# Nanobody mutations against a Homburgvirus His-Me finger endonuclease

The target is a His-Me finger endonuclease from Homburgvirus, or possibly one domain of it.

Target sequence: MAKARDILDAKKWTEIRDFRRYSINRDGEVANNITGHLLKVSFAPRLGYTVKLVDDTSNLQQVVKLADLLARTFVPSVLGATQVVFIDGDKKNLDLNNLEYRL

Starting nanobody, numbered sequentially along the chain: EVKLVESGGGLVQPGGSLRLSCAASGSISSYRIMGWYRQTPGKQRDLVADIFSDGIKNYGDSVKGRFTISRDNTKNTVYLQMNSLKPEDTAVYYCYGYSSDYQAYWGQGTQVTVSS

Predicted starting complex, target first:
């Protein structure tokens, strides 16, 4: 998906890198590009919110943290930083302003 | 405009084989993904297999090792070779294409029946 479409659409969908069958929006909704259906979101105390996605390369279903998907899609990267943290410490708060990369 | 046309369905005995084909016609020049879903009455469509334009393939767990997907990008055609068919493979098989314009298109479906 082109970022120009995202700018012009309030519920803009961005294709997820390495999971090209799926797209994500800034509200944290994940959709199957083929069926058009929203994926079920689960919550686990250790992981936070998660979705199950089929990986493009491995063909394996993977449990993926929703915060990681949001951050790598919409949050500016930081050189050398791979860990996403919740600024307020609340794993249920997926506001993009609450997500950042830390070293 | 855009049409996906399935062929190759039918009735086959357990252990038999069928080959499905799906040709996409119309204004779309390329498809990012082509593949197959299947549906039994009263259930949601399940992924059978799909294949990316770069050749990466995915299979549903119940068909791995028995089904083989392939595609011809120049003809916008996808193929599904179905071997060792079981009664639980009985379904309507739907072709789909996810276009370079990020639109999903579906065929009308073809019936596959595996029965003795």
């Amino acid at each position: 998906m082109a970022k120009a479409r995202d700018i012009l659409d309030a519920k803009k969908w961005t294709e997820i890198r390495d999971f090209r069958r799926y797209s994500i929006n800034r509200d944290g909704e994940v959709a199957n590009n083929i069926t058009g259906h929203l994926l079920k979101v689960s919550f686990a105390p250790r992981l936070g919110y998660t979705v199950k996605l089929v990986d493009d390369t491995s063909n394996l279903q993977q449990v993926v943290k929703l915060a990681d998907l949001l951050a790598r899609t919409f949050v500016p990267s930081v050189l050398g930083a791979t860990q996403v943290v919740f600024i307020d410490g609340d794993k249920k708060n997926l506001d993009l302003n609450n997500l950042e990369y830390r070293l | 405009e855009v049409k996906l046309v399935e062929s190759g369905g039918g009735l086959v005995q357990p252990g038999g084989s069928l080959r499905l084909s799906c040709a996409a016609s119309g204004s779309i020049s390329s498809y990012r993904i082509m593949g197959w879903y299947r549906q039994t009455p009263g259930k949601q469509r399940d992924l059978v297999a799909d294949i990316f334009s770069d050749g990466i393939k995915n299979y549903g767990d119940s068909v791995k090792g028995r089904f083989t997907i392939s595609r011809d990008n120049t003809k916008n055609t996808v193929y599904l070779q179905m071997n060792s068919l079981k009664p639980e493979d009985t379904a309507v098989y739907y072709c789909y294409g996810y276009s370079s314009d990020y639109q999903a298109y579906w065929g009308q479906g073809t019936q596959v029946t595996v029965s003795s």

All structures and binding outcomes described here are computed predictions, not laboratory measurements.

## Step 1: Y96L

The starting nanobody is our first template, the design against which a mutation is judged. Its Y96, in CDR3, rests against the target's loop residue I34, and Y96L replaces that aromatic ring with a branched aliphatic side chain.

Predicted affinity falls, so the template stays. The variant cannot be placed reliably on the target, which leaves no new contacts to inspect. Leucine would seem a natural partner for isoleucine, but hydrophobic character alone is apparently not enough here.

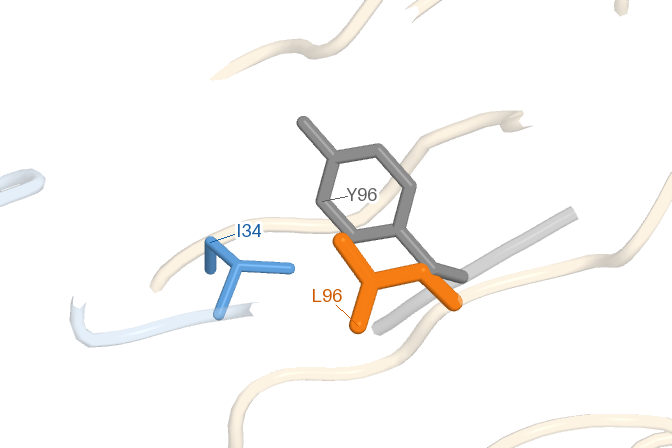
Y96L beside target I34, with the old side chain in gray, the new one in orange and the target in blue. Here and below, any dashes link polar atoms that lie close in one sampled model; the discussion ignores those that don't recur across predictions.

## Step 2: F52S and Y102D

In the binder's CDR2, F52 lies against target R20, R21 and D56, while Y102 in CDR3 only grazes target R5 and E15. This step makes the first a serine and the second an aspartate.

The pair lowers predicted affinity and is dropped. No dependable binding pose emerges. Serine gives up a broad ring that can lie along arginine side chains, and aspartate may bring negative charge near E15. Either could be responsible, since the mutations were made together.

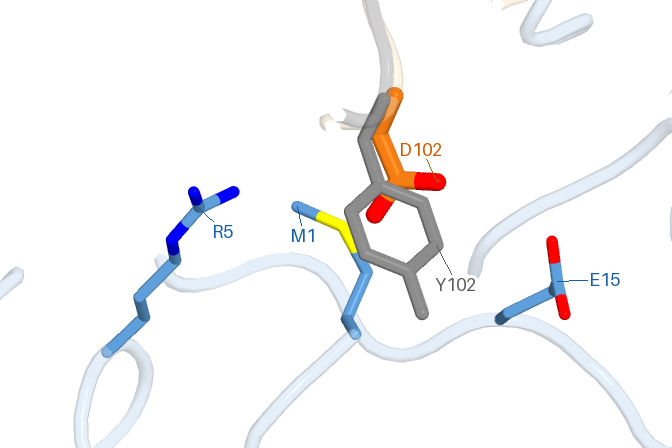
Y102D with target M1, R5 and E15, the variant laid onto the template's pose.

## Step 3: D54G

D54, in CDR2, forms a salt bridge with target R20. Glycine removes the side chain entirely.

Predicted affinity falls, and D54 is kept. The variant's position on the target is uncertain. Losing the negative partner for R20 is the simplest explanation, although glycine may also loosen the loop.

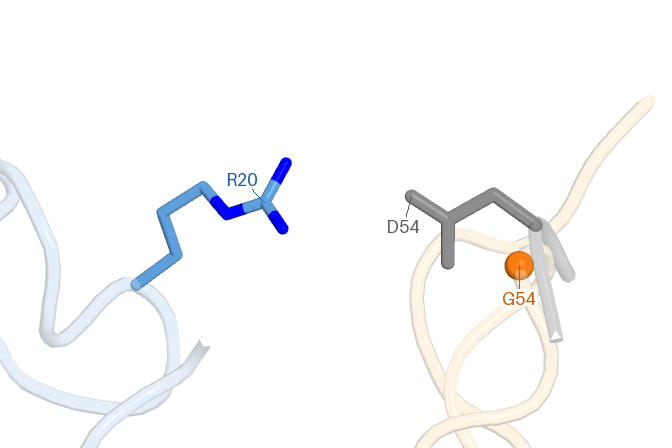
D54G beside target R20.

## Step 4: Y98R

The binder's Y98, in CDR3, sits against target N33 and I34. Y98R exchanges its ring for a long, flexible, positively charged side chain.

The result is a fall in predicted affinity, and the template is unchanged. Again there is no trustworthy pose. Arginine may be a poor substitute for a flat ring on this loop, and its charge could be unwelcome near target R20.

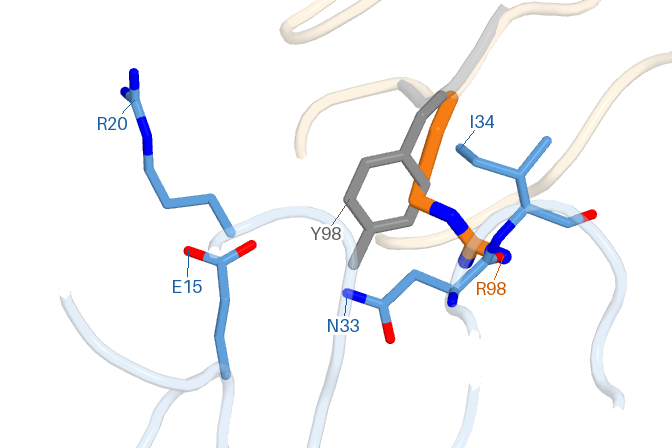
Y98R with target E15, R20, N33 and I34, the variant laid onto the template's pose.

## Step 5: R32K and D54E

The binder's R32, in CDR1, makes a salt bridge with target E15, and its D54 makes one with target R20. Both mutations preserve charge while altering side-chain length and shape.

Predicted affinity rises, and the double mutant becomes the template. K32 and E54 keep the salt bridges of their predecessors. Elsewhere in the binder, Y98 gains a hydrogen bond to target E15, and Y102 settles against that same glutamate. The slimmer lysine may leave more room around E15, or the longer glutamate may reach R20 more comfortably. We cannot separate their contributions.

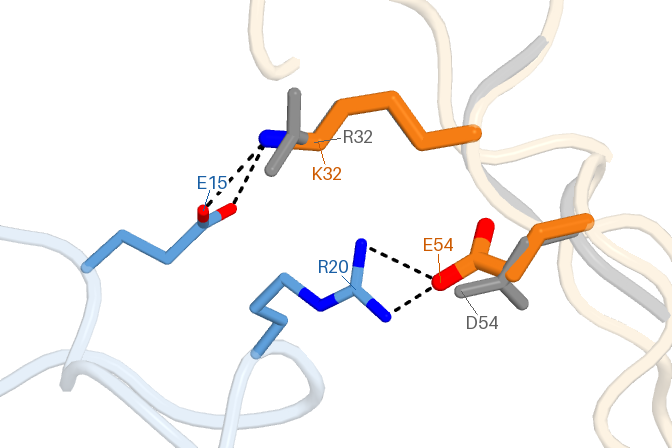
R32K and D54E with target E15 and R20, the old binder laid onto the new pose.

## Step 6: I56Y

I56, in the binder's CDR2, touches the target's loop residue D56. Tyrosine offers a larger side chain with a polar tip.

This raises predicted affinity, so Y56 joins the template. The ring keeps the contact with target D56 and extends to T57. Covering more of this loop probably helps, and tyrosine suits a polar, exposed surface because its hydroxyl can remain in water.

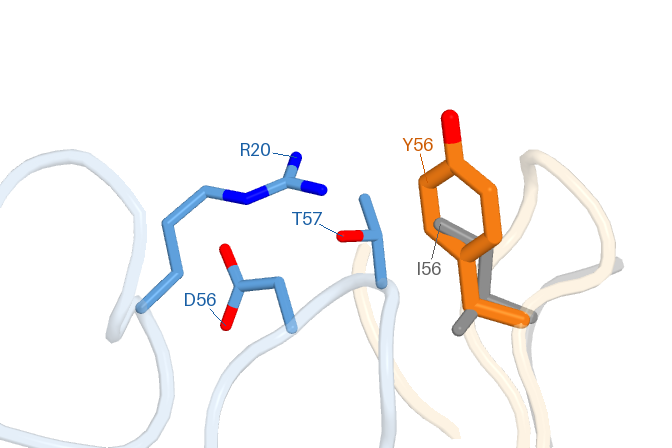
I56Y with target R20, D56 and T57.

## Step 7: K57T

The binder's K57, in CDR2, makes a backbone hydrogen bond with N59 on a target strand. Threonine shortens the side chain and removes its charge.

Predicted affinity is essentially unchanged, and the template retains K57. The hydrogen bond survives in the variant. A bond made through the backbone can be supplied by many amino acids, which likely explains the tolerance.

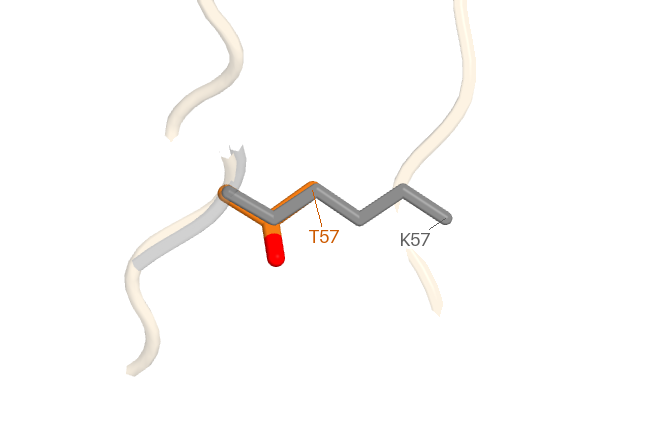
K57T, with no target residue close enough to be drawn.

## Step 8: Y96R

The binder's Y96 still rests on target I34. This mutation puts a charged arginine in its place.

Predicted affinity falls steeply, and the mutation is discarded. The modelling finds no convincing arrangement of the complex. A charge held against isoleucine would lose some of its surrounding water without gaining a partner, a plausible reason for so large a penalty.

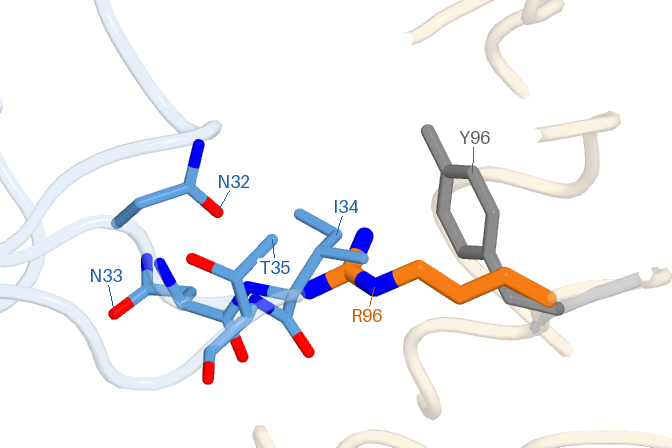
Y96R with target N32, N33, I34 and T35, the variant laid onto the template's pose.

## Step 9: Y56S and N58F

In CDR2, Y56 covers target D56 and T57, and N58 lies against target N59. Here the tyrosine shrinks to serine while the asparagine grows into phenylalanine.

Together they lower predicted affinity, and neither is kept. S56 hydrogen bonds to the backbone of target D56 and to N59, and F58 contacts target V54 and N59. The binder's framework residue Y37 also gains a hydrogen bond to target N32 and contact with I34. New contacts, then, do not guarantee a better design. They may fail to make up for the lost tyrosine ring, or F58 may carry a cost of its own.

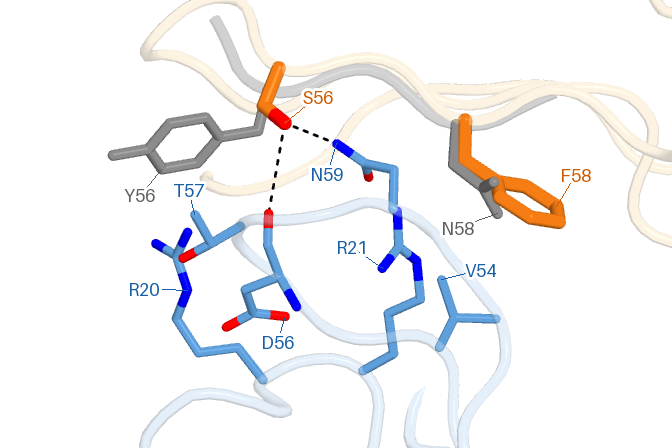
Y56S and N58F with target R20, R21, V54, D56, T57 and N59.

## Step 10: Y96V

We return to the binder's Y96 and its contact with target I34, this time substituting a small, beta-branched valine.

Predicted affinity rises, and V96 is carried into the template. Valine maintains the contact with I34, and the binder's Y37 now touches that residue too. A compact side chain may let I34 nestle closer to the framework. Leucine did not help in step 1, though that was on an earlier template. Shape may be the distinction, as valine is shorter and favors strand geometry, but the contacts do not settle this.

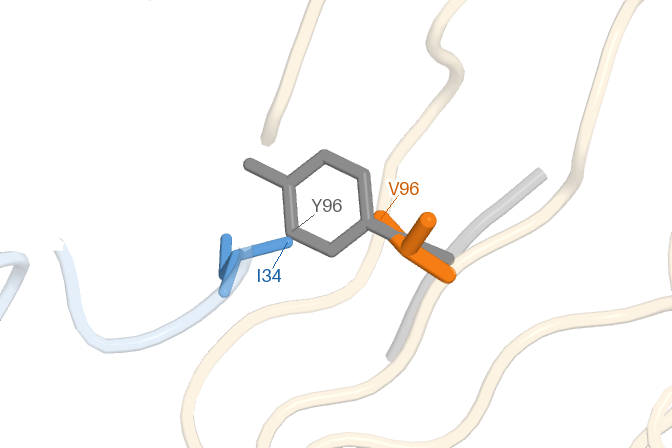
Y96V beside target I34.

## Step 11: Y98W

In the current template, Y98 hydrogen bonds to target E15 and N33 and also leans on N33. Tryptophan brings a larger ring system with an NH donor.

Predicted affinity holds about level, so Y98 stays. W98 keeps a hydrogen bond to E15 and lies against N33 and I34, though the hydrogen bond to N33 is gone. The binder's framework W106 gains contact with target T35. Either aromatic donor seems able to fill this role.

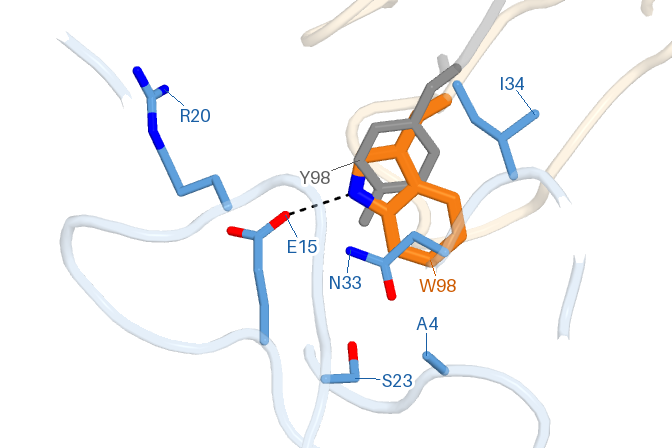
Y98W with target A4, E15, R20, S23, N33 and I34.

## Step 12: I33Y and Y56T

The binder's I33, in CDR1, touches target R21 and I34, while its Y56 spans target D56 and T57. The first is enlarged to tyrosine and the second reduced to threonine.

A large fall in predicted affinity follows, and the template stands. Y33 still meets R21 and I34, but T56 hardly reaches D56. The binder's N58 picks up contact with target R21, while Y98 loses its hydrogen bonds to target E15 and N33. The bulkier Y33 may displace Y98, compounding the lost coverage at position 56, although neither mutation is tested alone.

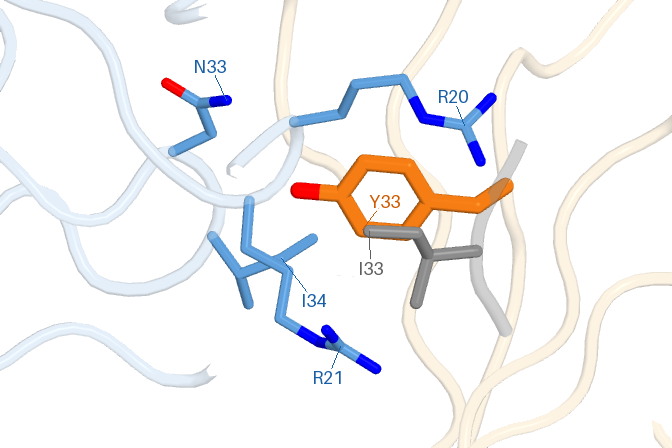
I33Y with target R20, R21, N33 and I34.

## Step 13: Y98E

Y98 supplies the binder's ring against target N33 and hydrogen bonds with it and with E15. Glutamate replaces the ring with a negative charge.

Predicted affinity falls, leaving the template as it was. E98 sits close to target E15, where the like charges probably repel. Other binder contacts shift: K32 hydrogen bonds to the backbone of target R20, N58 moves from target N59 to V54, and Y59 makes a backbone hydrogen bond with target N59. These adjustments do not appear to compensate.

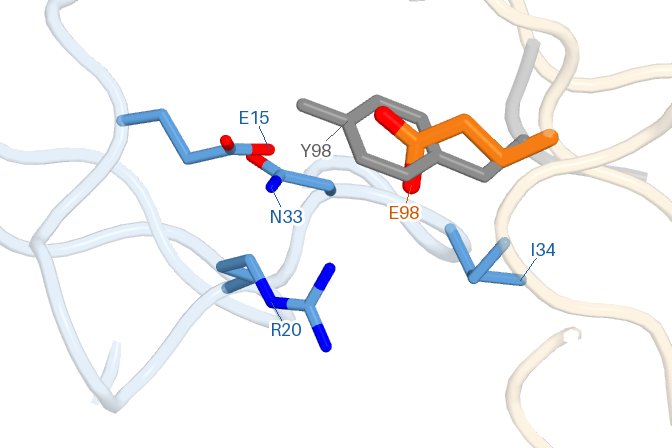
Y98E with target E15, R20, N33 and I34.

## Step 14: K32L and N58F

The binder's K32 forms a salt bridge with target E15, and its N58 now both touches and hydrogen bonds to target N59. Both become nonpolar in this step.

Predicted affinity drops sharply, and both mutations are set aside. The variant has no reliable pose. Leucine cannot pair with a charge, and a phenylalanine side chain cannot reproduce asparagine's hydrogen bonding. N58F also appeared in step 9, but it has not been tried alone, so its share of the loss is unknown.

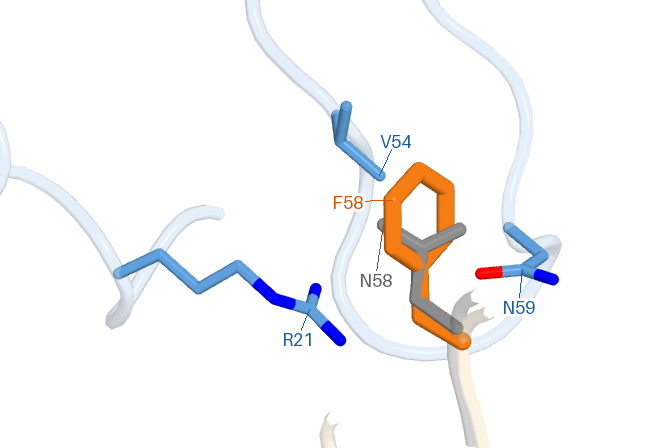
N58F with target R21, V54 and N59, the variant laid onto the template's pose.

## Step 15: F52I and Y98Q

The binder's F52 lies across target R20, R21 and D56, and its Y98 engages target E15 and N33. Isoleucine and glutamine replace these rings with a nonpolar and a polar side chain, respectively.

Predicted affinity falls a long way, so the template keeps both rings. I52 only brushes the residues that F52 covered. Q98 rests against N33 and I34 without the tyrosine's hydrogen bonds. The binder gains contacts from D50 to target R21 and from W106 to target M1, but weakening both aromatic sites at once probably outweighs them.

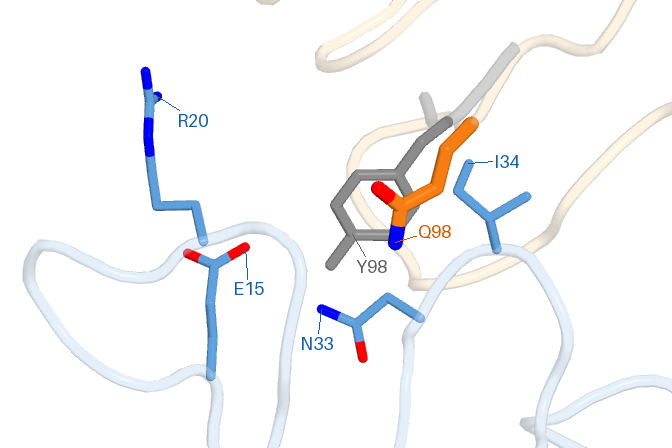
Y98Q with target E15, R20, N33 and I34.

## Step 16: Y98A

Alanine trims the binder's Y98 to a methyl group, removing the ring that meets target N33 and the hydroxyl available to N33 and E15.

Predicted affinity falls, and Y98 is retained. A98 makes only glancing contact with target I34. The binder's Y102 gains contact with target N33, while A104 loses contact with I34. Because alanine adds no charge or bulk, the result suggests that tyrosine itself contributes, consistent with only tryptophan having matched it.

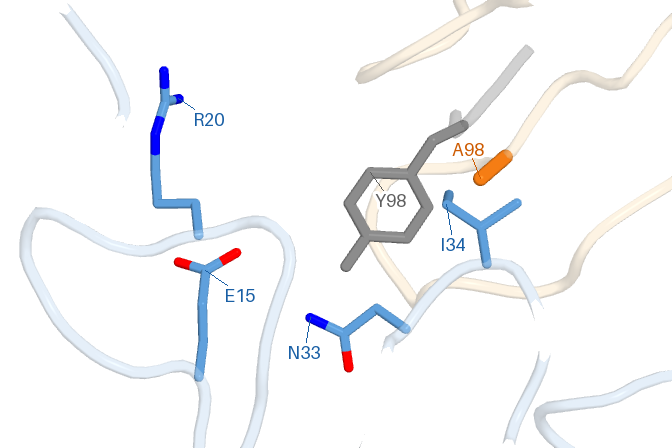
Y98A with target E15, R20, N33 and I34.

## The final design

The best design is the template from step 10, carrying R32K, D54E, I56Y and Y96V. Its predicted affinity is far above that of the starting nanobody, and its modelled interface is of moderate confidence.

Final sequence: EVKLVESGGGLVQPGGSLRLSCAASGSISSYKIMGWYRQTPGKQRDLVADIFSEGYKNYGDSVKGRFTISRDNTKNTVYLQMNSLKPEDTAVYYCVGYSSDYQAYWGQGTQVTVSS

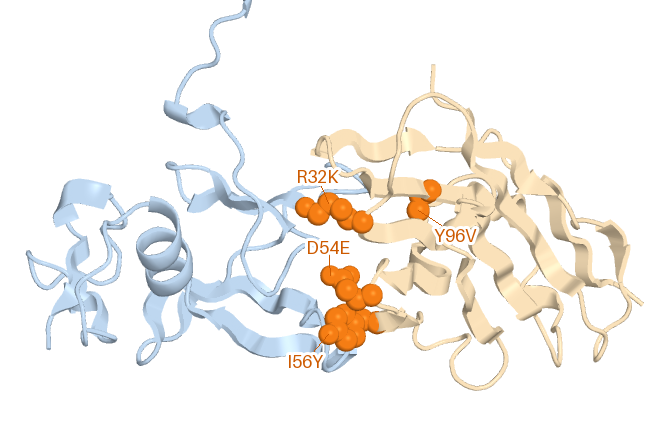
The whole final complex, with the target pale blue, the binder pale orange and the side chains that differ from the start as orange spheres.

## What this target wants from a binder

The predictions favor complementary charges at the target's loops: binder K32 against target E15, E54 against R20, and D50 against R21. D50 was never varied, so its role rests on the model alone.

They also favor a nonpolar surround for target I34, formed by binder I33, Y37, V96, A104 and W106, with W106 also hydrogen bonding to its backbone. At position 96, compact valine is preferred, while leucine and especially arginine lower predicted affinity.

Aromatic side chains are favored across the neighboring polar surface. Binder position 98 does best with a ring that can donate a hydrogen bond to target E15, either tyrosine or tryptophan. Y56 covers target D56 and T57, and F52 covers R20, R21 and D56, although F52 was only replaced alongside other mutations. Beside target N59, binder position 57 works through its backbone and accepts threonine, while the polar N58 looks worth keeping.

The predictions argue against removing the charged partners of E15 and R20, placing either charge or alanine at position 98, and shrinking the rings at 52 and 56. Added bulk at 33 and 58 also warrants caution, though that evidence comes only from paired mutations.